The target is glutaredoxin 3 from Alphaproteobacteria.

Target sequence: MQIEIFTGPGCGYCERAKALLTRRGLDFRERDMSDPAVRAEFAERLPRQKAIPQIFIDGAHIGGFEDLEIRLG

Starting nanobody: QVQLVQSGGGLVQAGGSLRLSCAASVRLSSDDFMGWYRQAPGKQRELVADISGDGRAHYADSGKGRFTISRDNAKNTVYLQMNRLKPEDTAVYYCHALLFGDDILFAWGQGTQVTVSS

Modelled complex:
């Protein structure tokens, strides 16, 4: 299972999402949008999204924190 | 909600210069970014340059050395100075703001056409 999470500074839901993944013992790759390459990638991959976090599982976009909570049940 | 109002753009001969402006309806924090993306026909929107609320600028390789981004904090406005323009710079240029937190992540301006003729 390959998990990517797009995050940024001051993002409470991002910290909650990372905490949930860690509590479930799931490894993840954090893509911090303070990095300009990550900002450019986010705009290309997710041009319609207006919020963070955004989570991908095995390359599939599942949504934000609430969607992650639902997925992990 | 953030509103972004763009001005500038138009037609210019290769080697020429243009200055784009974008005014925001809200004050950005130190970690928020404002800047410019562009989209040429048949291509995806790509970052050109952005600048943080505390003045940290980043430039994509395509415009590096030719483009300068700056901000006027009193007017809550960013400017993109584009020099030595090339036909491949032809695109619709979109101002953007990136706000970190629970609210709006991206806000976009209306877009302005920049056309560089040979």
């Amino acid at each position: 299972m390959q998990i990517e999470i797009f995050t940024g500074p001051g993002c409470g839901y991002c910290e909650r999402a990372k905490a949930l993944l860690t509590r479930r013992g799931l490894d993840f790759r954090e893509r911090d949008m303070s990095d300009p390459a990550v900002r450019a990638e986010f705009a290309e991959r997710l041009p319609r999204q207006k919020a963070i976090p955004q989570i991908f599982i095995d390359g599939a976009h599942i949504g934000g924190f609430e969607d992650l909570e639902i997925r992990l049940g | 909600q953030v509103q972004l109002v763009q001005s500038g753009g138009g037609l210019v001969q290769a080697g020429g210069s243009l200055r784009l402006s974008c005014a925001a309806s809200v004050r950005l924090s130190s970690d928020d970014f404002m800047g410019w993306y562009r989209q040429a026909p048949g291509k995806q929107r790509e970052l050109v340059a952005d600048i943080s609320g505390d003045g940290r600028a980043h430039y994509a390789d395509s415009g590096k050395g030719r483009f300068t981004i700056s901000r006027d904090n009193a007017k809550n406005t960013v400017y993109l100075q584009m020099n030595r323009l090339k036909p491949e710079d032809t695109a619709v240029y979109y101002c953007h703001a990136l706000l970190f937190g629970d609210d709006i992540l991206f806000a976009w301006g209306q877009g302005t056409q920049v056309t560089v003729s040979s």

All structures and binding changes here are computed predictions, not lab measurements.

## Variant 1

What does L98V/D102E/L105E, in the nanobody's CDR3 loop, do?

Result: Predicted affinity rises sharply, making this the reference, the design that further swaps build on. The starting nanobody cannot be placed reliably on the target, whereas this one settles with V98 against target R39. Neither new glutamate makes a lasting contact, and no single swap can be credited.

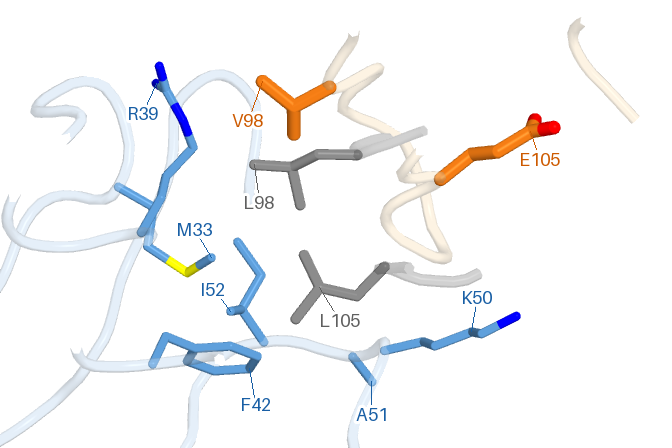
L98V/L105E near target R39, F42 and K50, with old side chains gray, new ones orange and target residues blue. Only one of the repeated predictions is pictured each time, with dashes for its possible hydrogen bonds; the text follows the consensus of the predictions, so the two can differ.

## Variant 2

How does D31G/H58R/F100W, one swap in each CDR, fare?

Result: It is strongly disfavored by the calculation. In the reference, D31 rests on target P9, H58 on target P36, and F100 on target P9 and M33. The variant has no reliable placement, so the responsible swap is unclear.

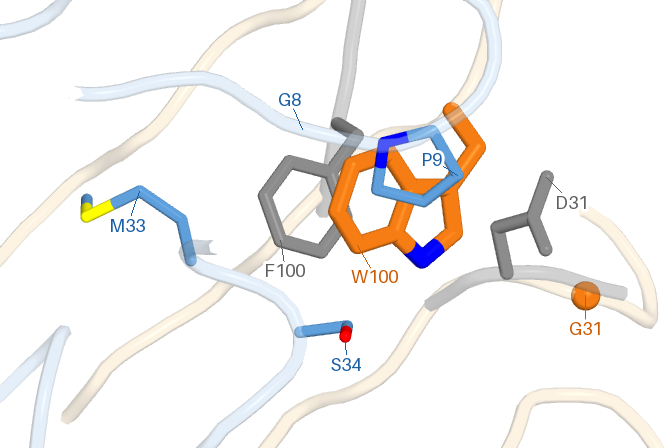
F100W and D31G near target G8, P9, M33 and S34.

## Variant 3

What if D50N removes a charge from CDR2?

Result: This is predicted to diminish binding greatly. D50 forms a salt bridge with target R39, and with N50 the nanobody no longer docks convincingly. Asparagine is about the same size as aspartate, so the negative charge is probably what matters.

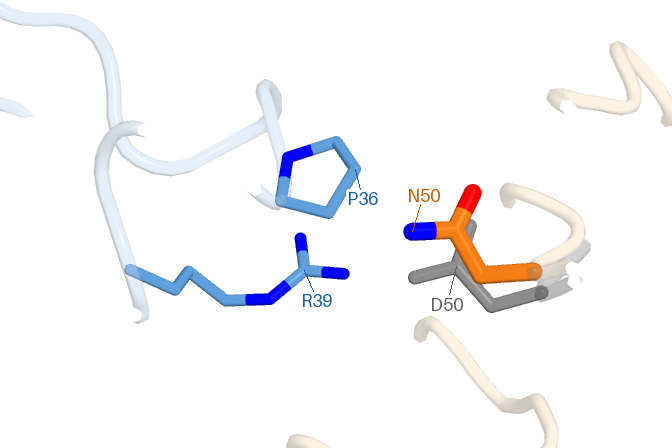
D50N, overlaid on the reference pose, beside target P36 and R39.

## Variant 4

What comes of D31L/H58F/V98L, which makes all three CDRs more hydrophobic?

Result: The variant underperforms badly in silico. The old side chains touch target P9, P36 and R39, respectively, but the new ones yield no trustworthy complex to compare.

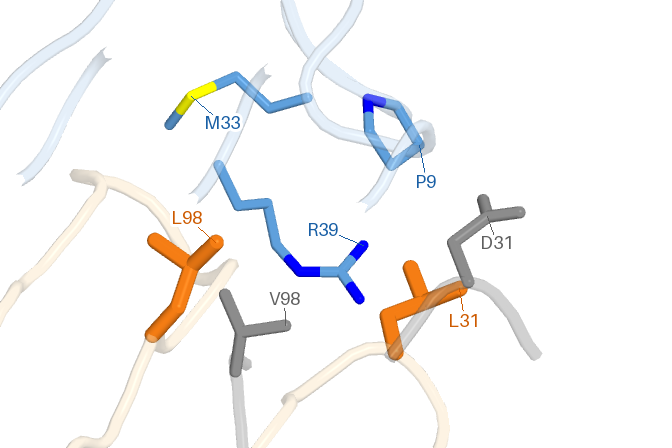
V98L and D31L near target P9, M33 and R39.

## Variant 5

How about F33L/H58N/D103F, again spanning the three CDRs?

Result: Predicted affinity falls. F33 lies against target S34 and R39, which the smaller L33 only grazes, and N58 lets go of target P36. F103 meets target A51 more fully than D103 does, and E102 reaches target Y13, but these gains apparently do not compensate.

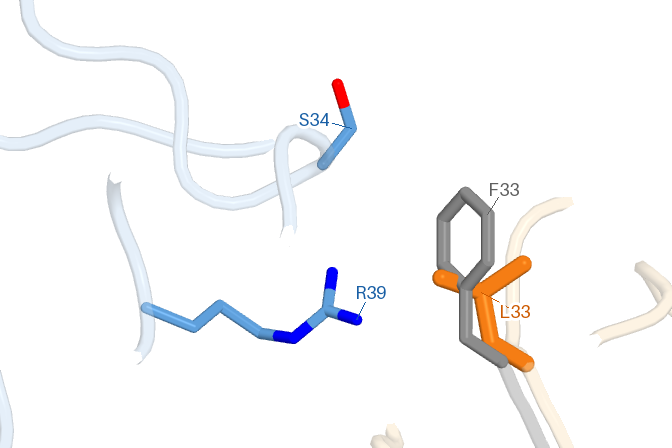
F33L beside target S34 and R39.

## Variant 6

What happens with D31K/D103K/I104S, in CDR1 and CDR3?

Result: It is predicted to boost binding and becomes the reference. I104 touches target M33, K50 and I52 and shares a backbone hydrogen bond with K50. The smaller S104 stays against target I52 and hydrogen-bonds to its backbone. K31 keeps the contact with target P9, while K103 has no stable partner.

The nanobody also shifts. Its framework residues Y37, Q44 and L47 gain target A43, E44 and A40, respectively, while a few contacts disappear, including V98's with target R39. The benefit may come from this reseating as a whole.

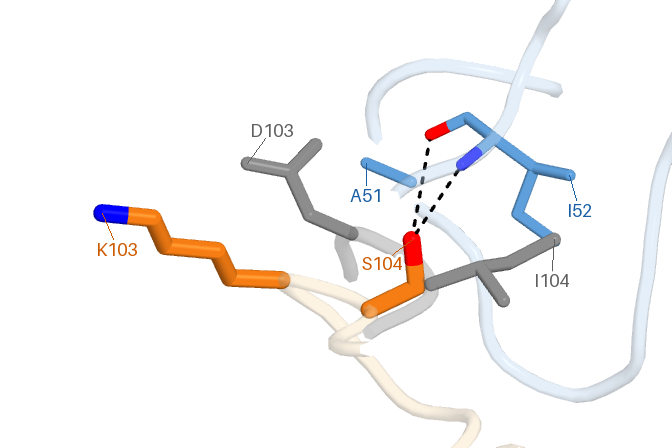
I104S and D103K near target A51 and I52, with the old binder overlaid on the new pose.

## Variant 7

What does F106Q, trading a CDR3 ring for an amide, change?

Result: The calculation favors it, so it becomes the reference. F106 lies among target M33, F42, K50, A51 and I52. Q106 keeps the F42 contact and a backbone hydrogen bond with K50, and adds hydrogen bonds to the target backbone at L46 and Q49. Satisfying that loop's polar groups plausibly outweighs the lost hydrophobic contact, though contacts elsewhere rearrange too.

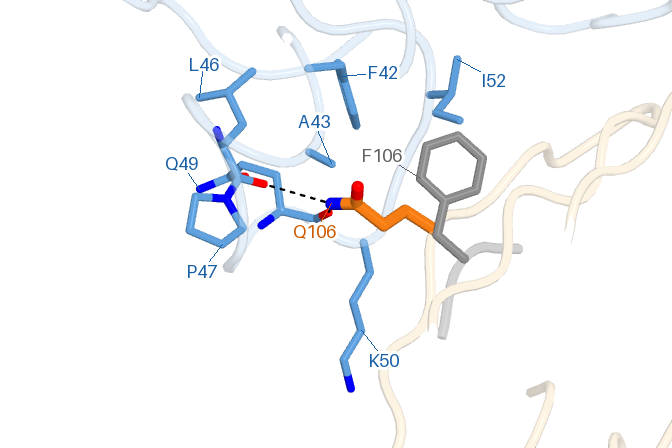
F106Q among target F42, L46, Q49 and K50.

## Variant 8

Does adding a hydroxyl in CDR1 with F33Y matter?

Result: Predicted affinity is essentially unchanged, and the reference keeps F33. Either ring leans on target R39, so the hydroxyl seems to add little here.

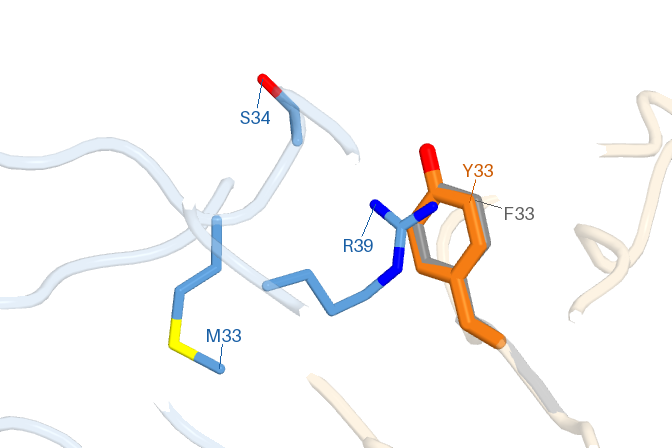
F33Y beside target M33, S34 and R39.

## Variant 9

What if S104I returns isoleucine to CDR3?

Result: The swap is expected to hurt binding severely. Like serine, isoleucine touches target C11 and I52 and keeps a backbone hydrogen bond with I52, and it also reaches target G8. Elsewhere, however, K31, L47 and H96 lose target P9, E44 and A43, respectively. In the current pose, the bulkier side chain may keep the rest of the nanobody from seating.

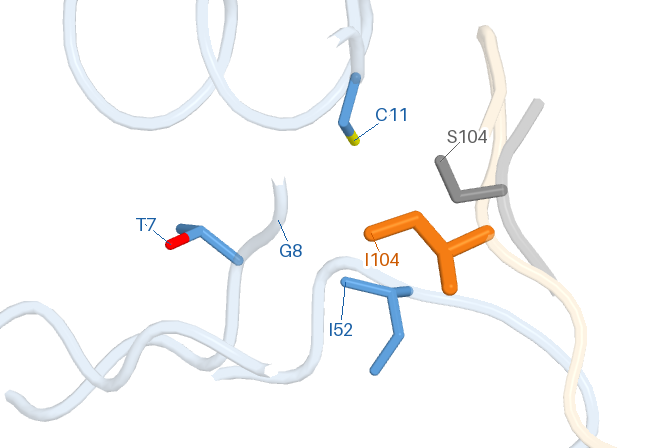
S104I among target T7, G8, C11 and I52.

## Variant 10

How does the CDR2 swap H58N do alone?

Result: It performs about the same in silico and is not carried forward. Both side chains touch target P36, suggesting that this contact does not need histidine.

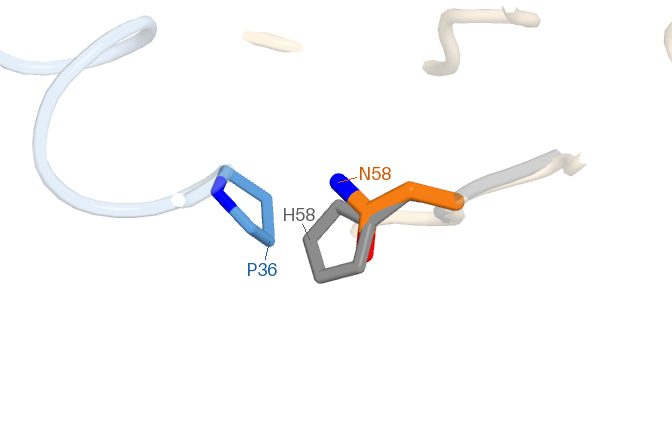
H58N beside target P36.

## Variant 11

What is the effect of H96N/F100L/E102L in CDR3?

Result: Predicted affinity falls steeply. In the reference, H96 touches target A43, and F100 covers target G8, P9 and M33. E102 makes a salt bridge with target R16 and a backbone hydrogen bond with target Y13. Leucine cannot form that bridge, but without a dependable structure for the variant, the damage cannot be apportioned.

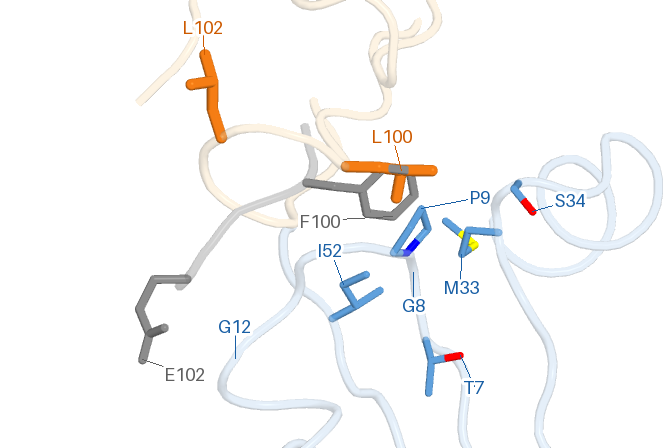
F100L and E102L near target G8, P9, G12 and M33.

## Variant 12

What if D50W puts a large aromatic in CDR2?

Result: The calculation strongly disfavors it. W50 touches target P36 instead of pairing with target R39, and framework contacts with target A40 and E44 are lost. As with D50N, the missing charge is a likely cause, perhaps compounded here by bulk.

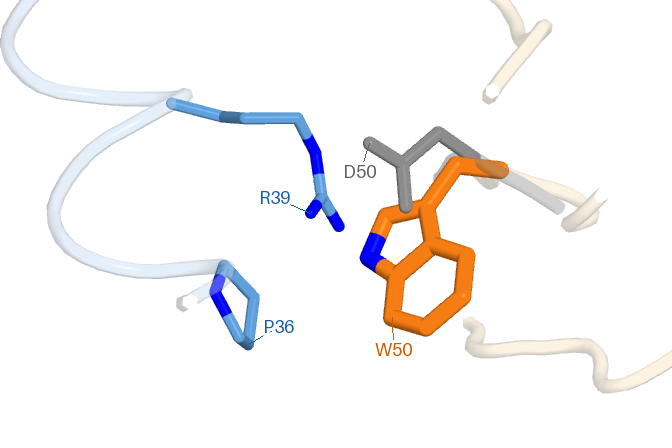
D50W beside target P36 and R39.

## Variant 13

How does CDR3 respond to H96E/F100V/E102Q?

Result: This variant underperforms by a wide margin in silico, and no clear docking emerges. Valine offers less surface than F100 does to target P9 and M33, and glutamine lacks the charge that pairs with target R16. Either change, or the new acid at 96, could be responsible.

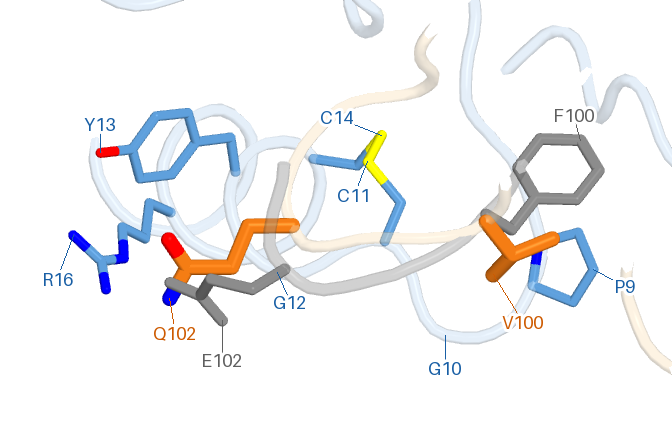
F100V and E102Q, overlaid on the reference pose, near target P9, Y13 and R16.

## Variant 14

What follows from F33L/D50P/Q106N, across the three CDRs?

Result: Binding is predicted to diminish greatly. P50 touches target P36 but offers no salt bridge to target R39. N106, one carbon shorter than glutamine, loses hold of target F42 and the neighboring loop. The nanobody shifts, and new contacts from its Y37 and L47 to target R39 seem a poor substitute.

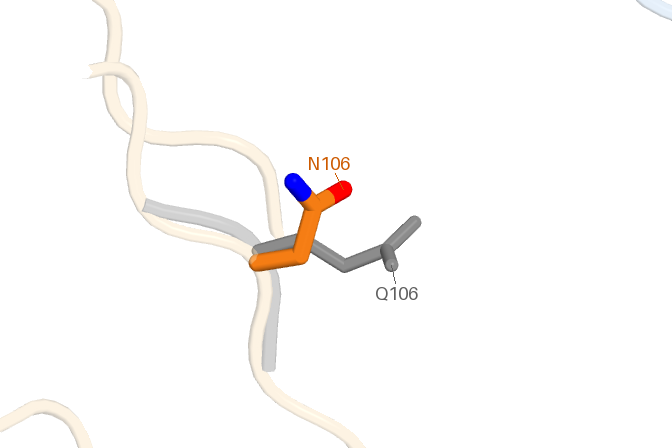
Q106N, with the old binder overlaid on the new pose and no target residue close enough to draw.

## Variant 15

Where does F33Y/A57T/V98L, also one swap per CDR, lead?

Result: It outperforms the reference in silico and replaces it. Y33 keeps the ring against target R39 and now hydrogen-bonds to it. L98 retains valine's contacts with target M33 and R39 and extends to target F42, while position 57 has no consistent contact before or after. F33Y alone is neutral, so the gain may reflect fuller hydrophobic packing by L98 or the combination.

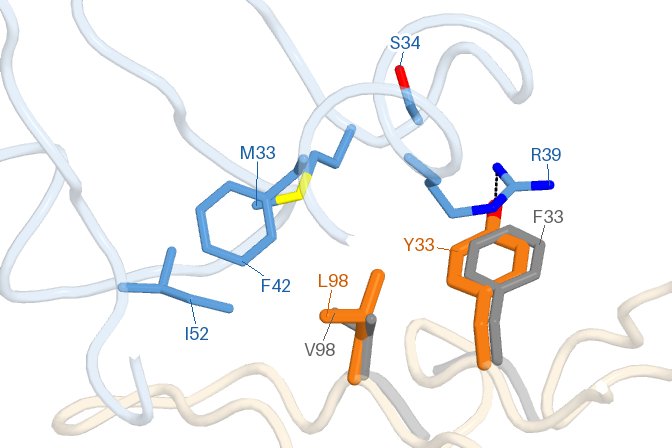
V98L and F33Y near target M33, R39 and F42.

## Variant 16

What does E102I/S104Y/Q106W do in CDR3?

Result: It is expected to hurt binding badly, and the complex becomes uncertain. The swaps remove the acid facing target R16, the small residue beside target C11 and I52, and the amide bonded to target L46 and Q49. Lost polar pairing and crowding are both plausible causes.

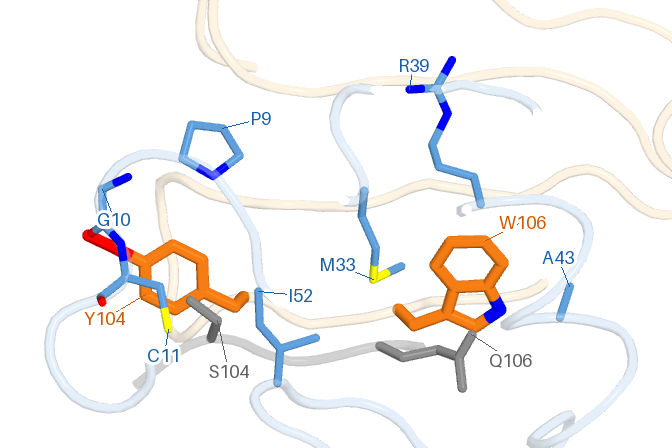
Q106W and S104Y near target C11, M33, R39 and I52.

## Variant 17

How does another CDR3 trio, L98Y/S104M/Q106I, fare?

Result: Predicted affinity falls sharply, and the nanobody finds no convincing position. Isoleucine cannot reproduce Q106's side-chain hydrogen bonds to the target backbone. The larger residues at 98 and 104 may also fit poorly against target F42 and I52, though no swap is isolated.

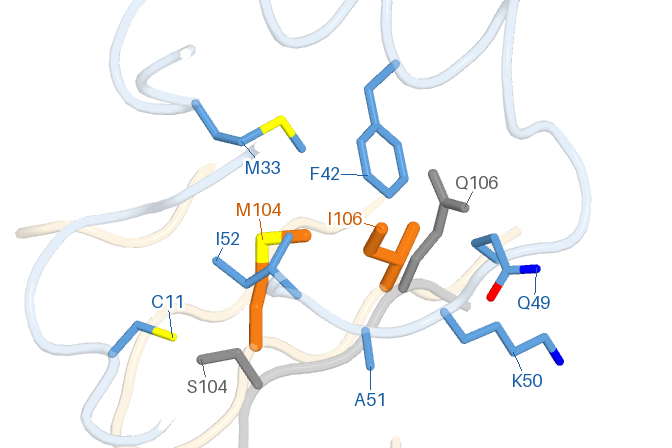
Q106I and S104M near target C11, F42, Q49 and I52.

## What this target wants

The best design is variant 15, whose predicted binding is far better than the starting nanobody's. It carries D31K/F33Y/A57T/D102E/D103K/I104S/L105E/F106Q, with position 98 back at its original leucine.

Final sequence: QVQLVQSGGGLVQAGGSLRLSCAASVRLSSKDYMGWYRQAPGKQRELVADISGDGRTHYADSGKGRFTISRDNAKNTVYLQMNRLKPEDTAVYYCHALLFGEKSEQAWGQGTQVTVSS

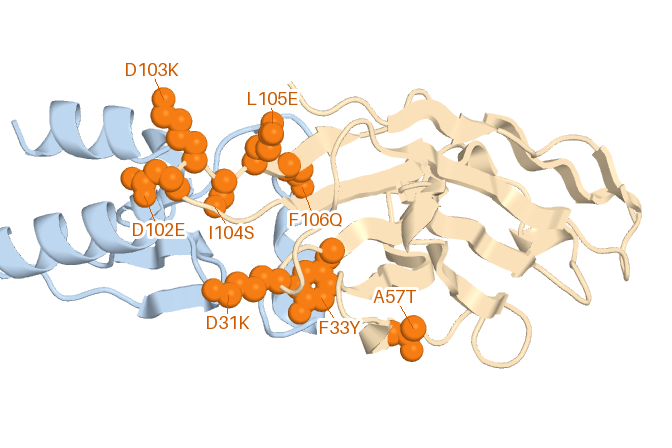
The final complex, with the target pale blue, the binder pale orange and side chains that differ from the start as orange spheres.

The predictions favor a binder that surrounds target R39 with an aspartate at 50, an aromatic ring at 33 and a medium-sized aliphatic side chain at 98. They also favor a small serine at 104 beside target C11 and I52, and a glutamine at 106 that reaches the target backbone at L46 and Q49. Single swaps give the clearest support for binder positions 50, 104 and 106.

F100 against target P9 and M33, and E102 paired with target R16, also look worth keeping, although that evidence comes from combined swaps. Framework residues Y37, L47 and W108 complete the modelled interface, and position 58 accepts histidine or asparagine. The calculations argue against removing the charge at 50 or adding bulk at 104 and, less directly, against shrinking 100, neutralizing 102 or replacing the glutamine at 106 with a shorter or hydrophobic side chain.